User: The target is FliS, a bacterial flagellar secretion chaperone, and the binder is a 75-residue minibinder.
Target sequence: MLCSKQQALYAYTQTRISSIEHPLDPIIMLYESSIEALGKAVEAIREKDIQRKIRYIDKAIAILEGLLSSLNTEVGGEIALNLQELYLYMIKELTTANIKNDTAKVEHVTTLLKELKEAWTQIRLEFKSNQ
Starting binder: QISIYDIIYPGENAYEYFTDFLAYILEDDDDDDDDDGFSFRFPTPSTYYYGEIDDEEEVKKLLAKVKKDLRELVQ

Co-folded model of the target and the binder:
């Protein structure tokens, strides 16, 4: 009985992974997941649900650390270094927001992520249109 | 010329590692799991300690530059 629910979750996750058709899709999907987590963190702060706040802020930080560790700062040039600084800034802001229950800082990082996601999405669309 | 892959996927196994990480993140979206919180560890190099940004105006300028440079990359 519990196995059938886990099997459904596994199948759903595999369907989303198998639908990846562009090298940027994993990055964009990670951005989407972090934005969703931060929305839940704001709700948790407003409800004074400390455990859920920590869960969702930590999830967003883990995603940012994954994005940070994937950057090739040796050959990626100024773009890679600047993305690295953006991700470090966001991690610092979220760490502070987690300590101080500061929804304004969480929403600030959410805005930055949405703007970066839009930039990646535009690049994804332009690669398709040139083929 | 620098490609997107040069920026975001270093090495031969980076894409596979990243898709495995994505799968882990998506499975965590389930709301019926244990409430142990989220635990995942990436190495955090101390070499990033130097060039700090602590000002919203500076981060807005940096973001605008990154967006501009990314668009120029596809042209």
């Amino acid at each position: 009985m519990l196995c059938s629910k886990q099997q459904a979750l596994y199948a759903y996750t595999q369907t989303r992974i198998s639908s990846i058709e562009h090298p940027l899709d994993p990055i964009i999907m990670l951005y989407e997941s972090s934005i969703e987590a931060l929305g839940k963190a704001v709700e948790a702060i407003r409800e004074k649900d400390i455990q859920r706040k920590i869960r969702y802020i930590d999830k967003a930080i883990a995603i940012l650390e994954g994005l940070l560790s994937s950057l090739n700062t040796e050959v990626g040039g100024e773009i890679a270094l600047n993305l690295q600084e953006l991700y470090l800034y966001m991690i610092k802001e979220l760490t502070t927001a987690n300590i101080k229950n500061d929804t304004a800082k969480v929403e600030h990082v959410t805005t930055l992520l949405k703007e970066l996601k839009e930039a990646w999405t535009q690049i994804r669309l332009e690669f398709k249109s040139n083929q | 010329q620098i490609s997107i892959y040069d920026i975001i996927y270093p090495g031969e196994n980076a894409y596979e590692y990243f898709t495995d990480f994505l799968a882990y993140i998506l499975e965590d979206d389930d709301d019926d799991d244990d409430d142990d919180g989220f635990s995942f560890r990436f190495p955090t190099p101390s070499t990033y300690y130097y060039g700090e940004i602590d000002d919203e105006e500076e981060v807005k300028k940096l973001l605008a530059k990154v967006k501009k440079d990314l668009r120029e990359l596809v042209q």
How does this design sit on FliS?

Expert: All structures and outcomes here are computed predictions, not experimental measurements. The binder's first helix lays F18, F21, L22 and I25 on a hydrophobic surface around target L30, then ends in an acidic stretch facing target R55 and K59. Its second helix sets L62, L63, V66 and L70 along a surface that includes target I79, L86, L116 and W120. Loops add further contacts, including a backbone hydrogen bond between binder I7 and target N72.

User: With that as the parent sequence, what do I8V and A23K do?

Expert: Predicted binding is unchanged. In the N-terminal loop, the smaller valine still reaches target I27 and W120. In the first helix, alanine only grazes target T13 and I17, while lysine rests against I17 without evident benefit. The parent sequence changes only when a variant improves on it, so neither mutation is kept.

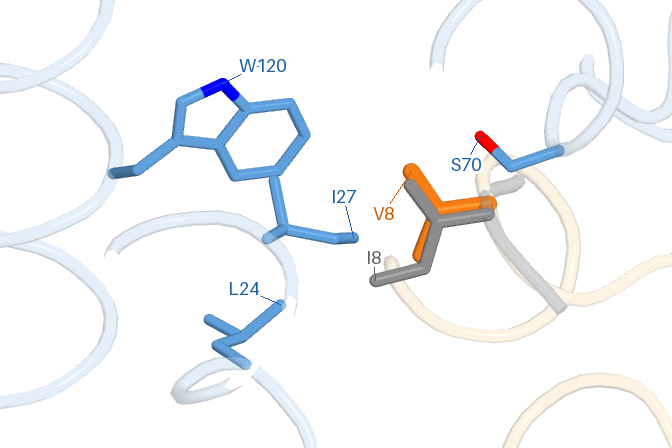
Binder I8V, with the old side chain gray, the new one orange, and target L24, I27, S70 and W120 blue. Dashes in these pictures mark polar contacts in a single prediction; a bond that most other predictions lack is treated as absent in the text.

User: What about I25V with Y48L?

Expert: This variant leaves predicted binding about the same. Valine preserves the first helix's packing against target L30 and I63 and its backbone hydrogen bond to K59. In the long central loop, leucine gives up tyrosine's contact with target L68 and only brushes L88, suggesting that this packing is dispensable.

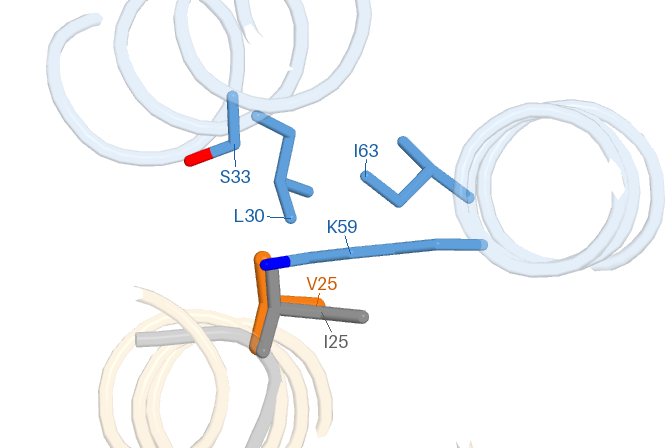
Binder I25V with target L30, S33, K59 and I63.

User: And D35Y with F42I?

Expert: There is no clear change in predicted binding. Loop position 35 stays peripheral, skimming target R55 instead of Q51. Binder F42 lies against target E65, G66 and S69, whereas isoleucine hardly reaches E65, a loss the design appears to tolerate.

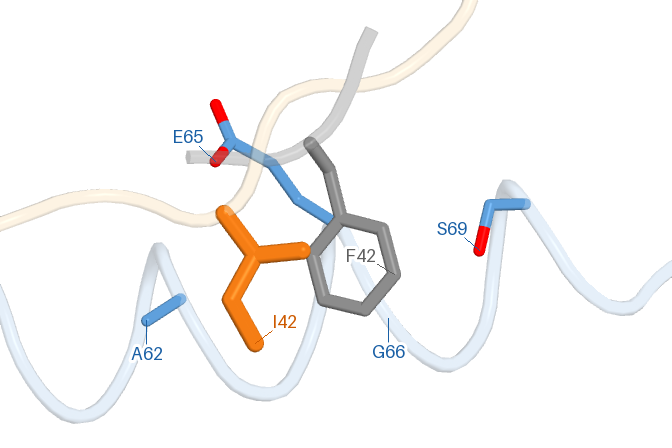
Binder F42I beside target A62, E65, G66 and S69.

User: How do Y9D and T19E fare?

Expert: Predicted binding stays level. Loop residue 9 trades packing on target P23 and I27, and a hydrogen bond to the P23 backbone, for a backbone hydrogen bond with S70. Helix residue 19 moves from target P26 to I17. The gains and losses may offset each other.

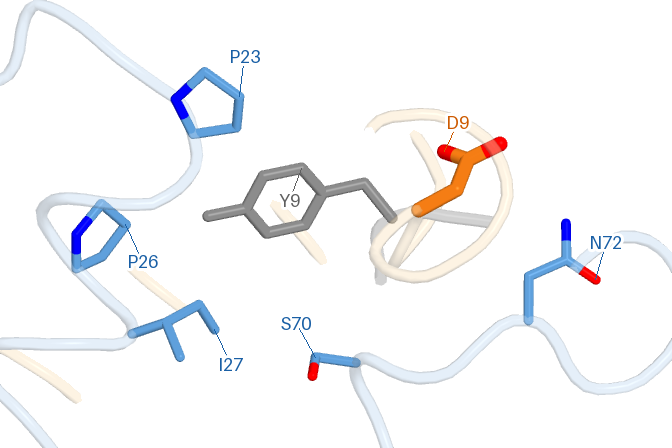
Binder Y9D with target P23, I27 and S70.

User: What happens with E27I and I53V?

Expert: They are predicted to neither strengthen nor weaken binding. Residue 27, in the first helix, switches from target T13 to Y10. Loop residue 53 keeps its backbone hydrogen bond to target K92 and adds one to E85, while binder K65 loses its salt bridge to target E78.

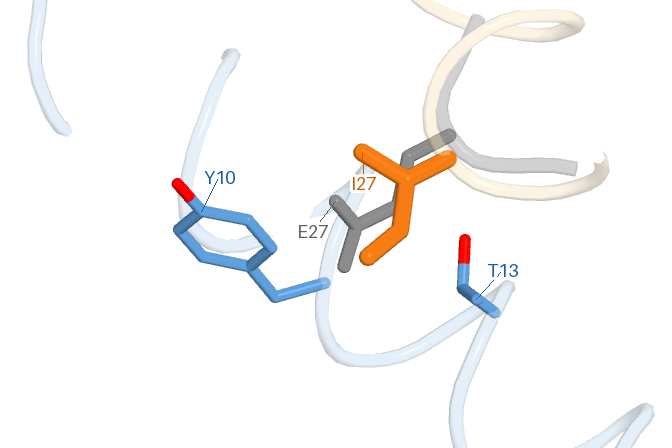
Binder E27I near target Y10 and T13.

User: What about Y5H and D28E?

Expert: Predicted binding is essentially unaltered. Histidine loses the loop's contact with target P23. At the first helix's end, glutamate keeps the charge but loses aspartate's salt bridge to target K59 and backbone hydrogen bond to R55. The contacts do not explain why this costs so little.

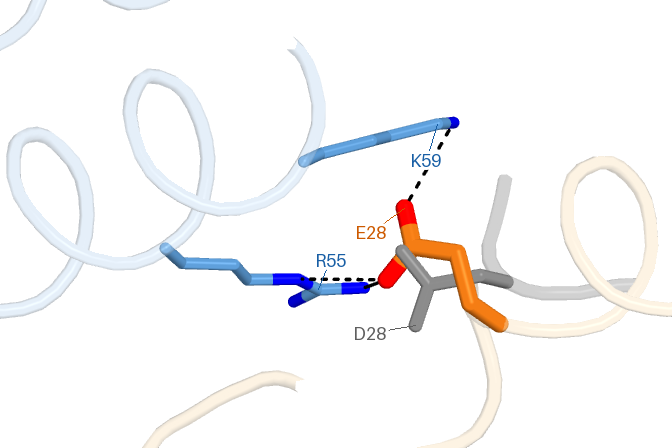
Binder D28E with target R55 and K59.

User: And Y48V together with L63F?

Expert: This pair is predicted to weaken binding. Valine loses the loop's contacts with target L68 and L88. In the second helix, phenylalanine retains target E115 and L116 but loses L86. Since Y48L is tolerated, a poorly fitting ring at 63 is the likelier cause, though the mutations are not separated.

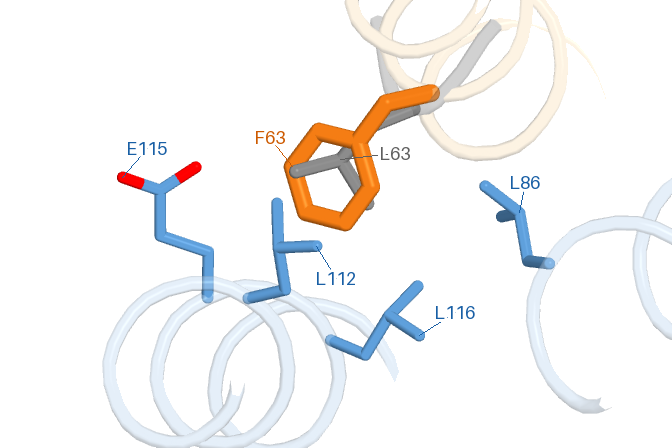
Binder L63F among target L86, L112, E115 and L116.

User: What do Y5K and Y15V do?

Expert: Predicted binding holds steady. Lysine leaves target P23 and only skims Q131. In the first helix, valine keeps target P23 but lacks tyrosine's reach to P26. Neither ring seems essential.

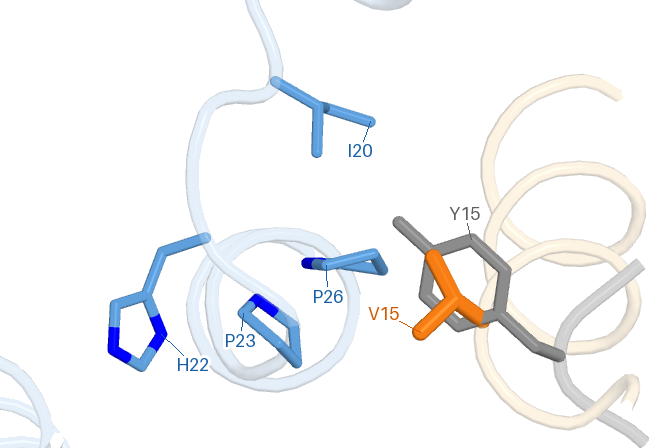
Binder Y15V beside target P23 and P26.

User: How about I2L with L26K?

Expert: The variant matches the parent sequence in predicted binding. Near the N-terminus, leucine settles against target G76, which isoleucine only brushes. Lysine at helix position 26 abandons target T13, R16 and I17 for a glancing contact with S33. Why that lost packing is tolerated is unclear.

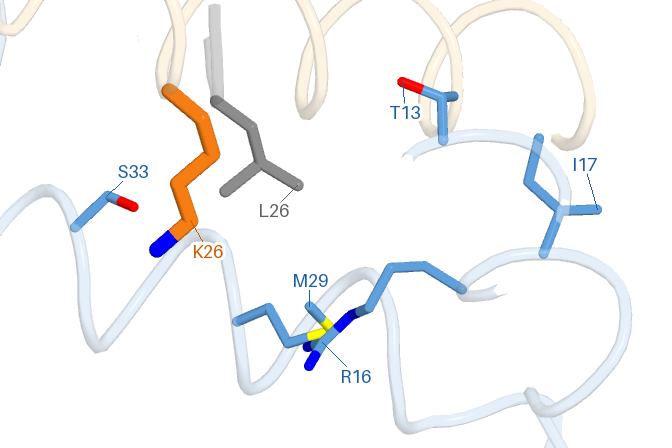
Binder L26K with target T13, R16, I17 and S33.

User: What about K65P and D69W?

Expert: Predicted binding is greatly reduced. In the parent sequence, K65 forms a salt bridge with target E78, while D69 sits near that same acid and against I79. The variant cannot be placed reliably, so its contacts are unknown. Proline lacks the amide hydrogen a helix needs and may disrupt the second helix, though bulky tryptophan could also contribute.

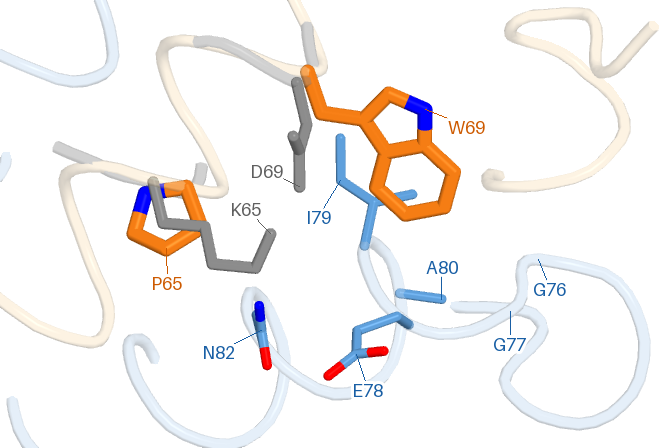
Binder D69W and K65P near target E78, I79 and N82.

User: And A23E with R71I?

Expert: Together they are predicted to strengthen binding. Where alanine makes only slight contact, glutamate hydrogen-bonds to the amide of target Q14 and lies against I17. In the second helix, R71 has no stable partner, but isoleucine packs against target Q122. Binder K67 also gains a salt bridge to target E118. Either mutation may be responsible, and both enter the parent sequence.

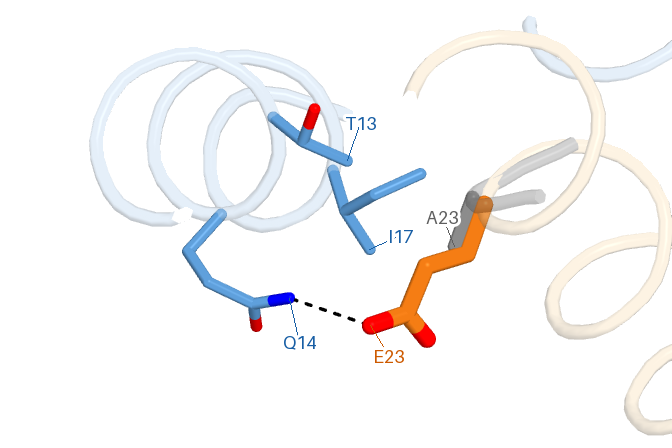
Binder A23E with target T13, Q14 and I17.

User: What do D36Q and L63W do from there?

Expert: Predicted binding is reduced, so both are dropped. Loop residue 36 has no lasting target contact in either form. Tryptophan keeps leucine's contacts with target L86, L112, E115 and L116 and adds a hydrogen bond to E115, yet binder K65 loses its salt bridge to target E78. Taken with L63F, this suggests that large rings disturb the helix's seating.

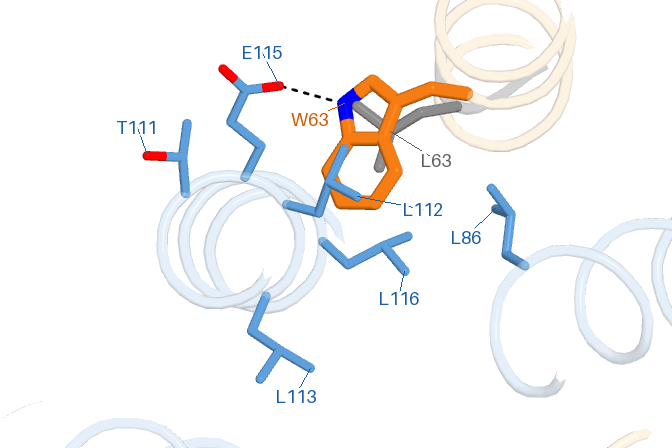
Binder L63W among target L86, L112, E115 and L116.

User: How do Y5E and Y48K compare?

Expert: They make little difference to predicted binding. Glutamate keeps the contacts Y5 now has with target P23 and F127, while lysine loses the one Y48 now has with target I91. Both loop positions again look permissive.

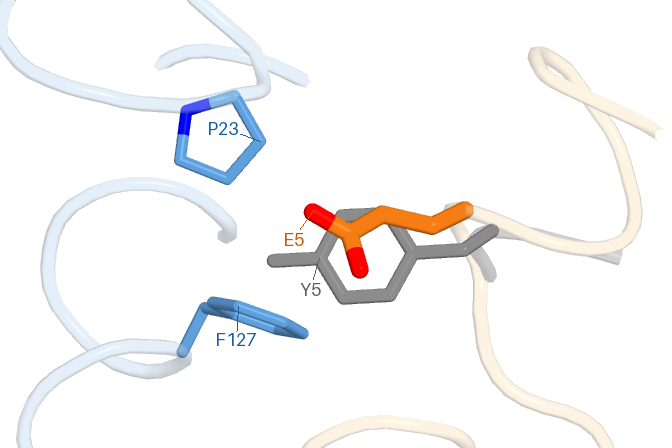
Binder Y5E with target P23 and F127.

User: What about D6S and E23D?

Expert: This variant is predicted to weaken binding. Serine loosens the loop's contact with target V75. Aspartate still touches target I17 but loses the hydrogen bond to Q14, plausibly because it is one carbon shorter. Reach may therefore matter at 23, although D6S could share the blame.

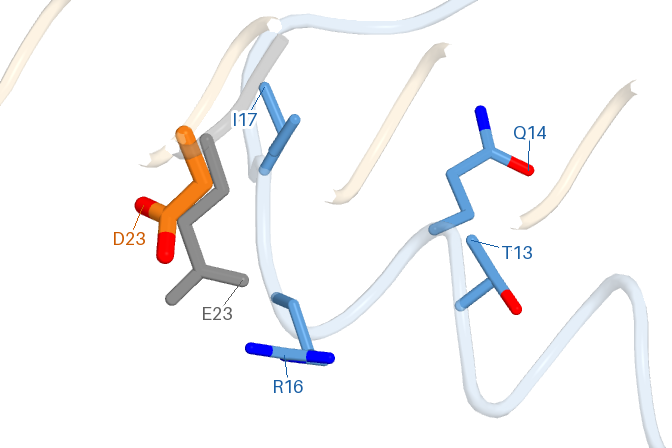
Binder E23D beside target T13, Q14, R16 and I17.

User: And Y9N with D31E?

Expert: Predicted binding is improved, and both mutations join the parent sequence. Asparagine exchanges tyrosine's contacts with target P23 for a backbone hydrogen bond with S70. In the acidic loop, D31 has no consistent partner, while the longer glutamate forms salt bridges with target K40 and R52. The Y9D variant makes the same S70 bond without a gain, which points toward E31 without isolating it.

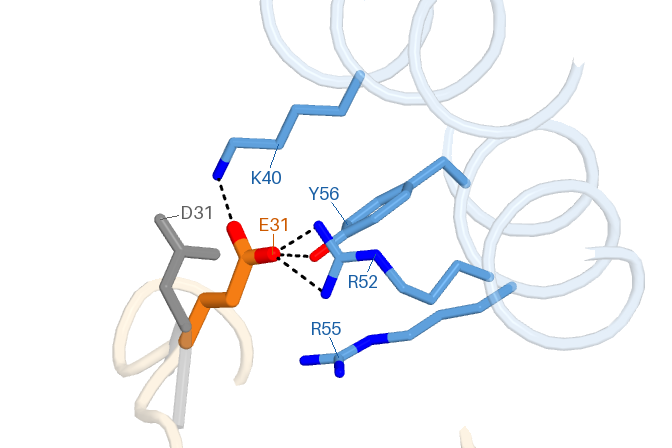
Binder D31E with target K40, R52, R55 and Y56.

User: What happens with D30P and E31D?

Expert: Predicted binding is about the same, and the parent sequence stays. Binder D30 only grazes target K5 and L9, whereas proline nestles against R55, Y56 and K59, with a backbone hydrogen bond to R55. Aspartate at 31 loses target K40 but keeps the R52 salt bridge and hydrogen-bonds to Y56. These new contacts may compensate for its shorter reach.

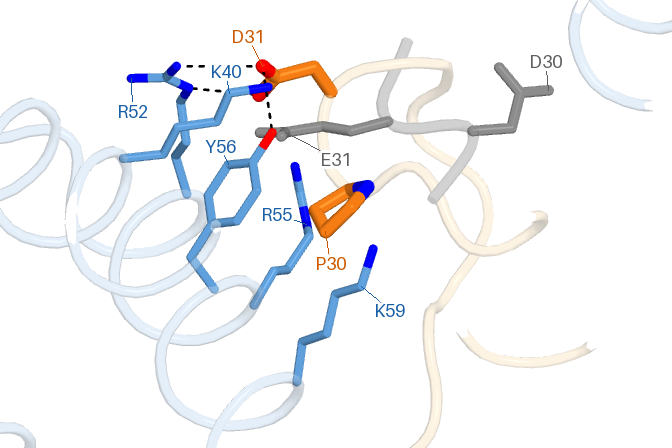
Binder E31D and D30P, with the old binder laid onto the new pose, near target K40, R52, R55, Y56 and K59.

User: Which design is best overall?

Expert: The one carrying Y9N, A23E, D31E and R71I, whose predicted binding is much improved over the start, with a confidently modelled interface.
Final binder: QISIYDIINPGENAYEYFTDFLEYILEDDDEDDDDDGFSFRFPTPSTYYYGEIDDEEEVKKLLAKVKKDLIELVQ

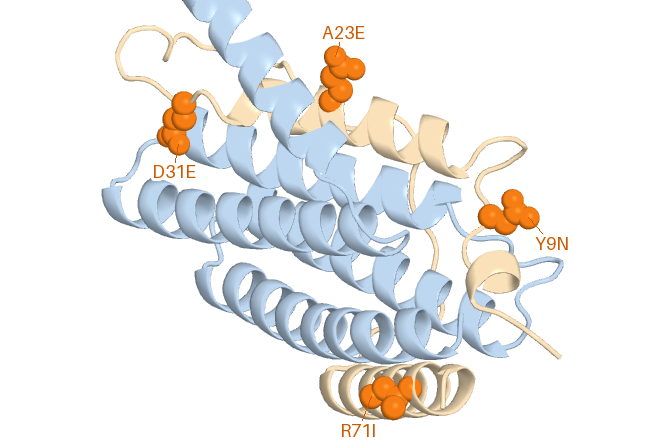
The final complex, with the target pale blue, the binder pale orange, and side chains that differ from the start as orange spheres.

User: What does FliS want from a binder?

Expert: The predictions favor two hydrophobic helical faces: binder F18, F21, L22 and I25 around target L30, and binder L62, L63, V66 and L70 along target L86, L116 and W120. Of these, only 25 and 63 are varied, so the others' roles are inferred from contacts. The N-terminal loop adds backbone hydrogen bonds from 7 and 9 to target N72 and S70.

Around that core, they favor a glutamate at 23 long enough to reach target Q14, an acid at 31 facing the basic patch around target R52, and isoleucine at 71 against target Q122, though each arrives with a partner mutation. Binder positions 5 and 48 accept varied side chains. The predictions disfavor variants with an aromatic ring replacing L63, with D6S and E23D together and, most strongly, with proline at 65 and tryptophan at 69.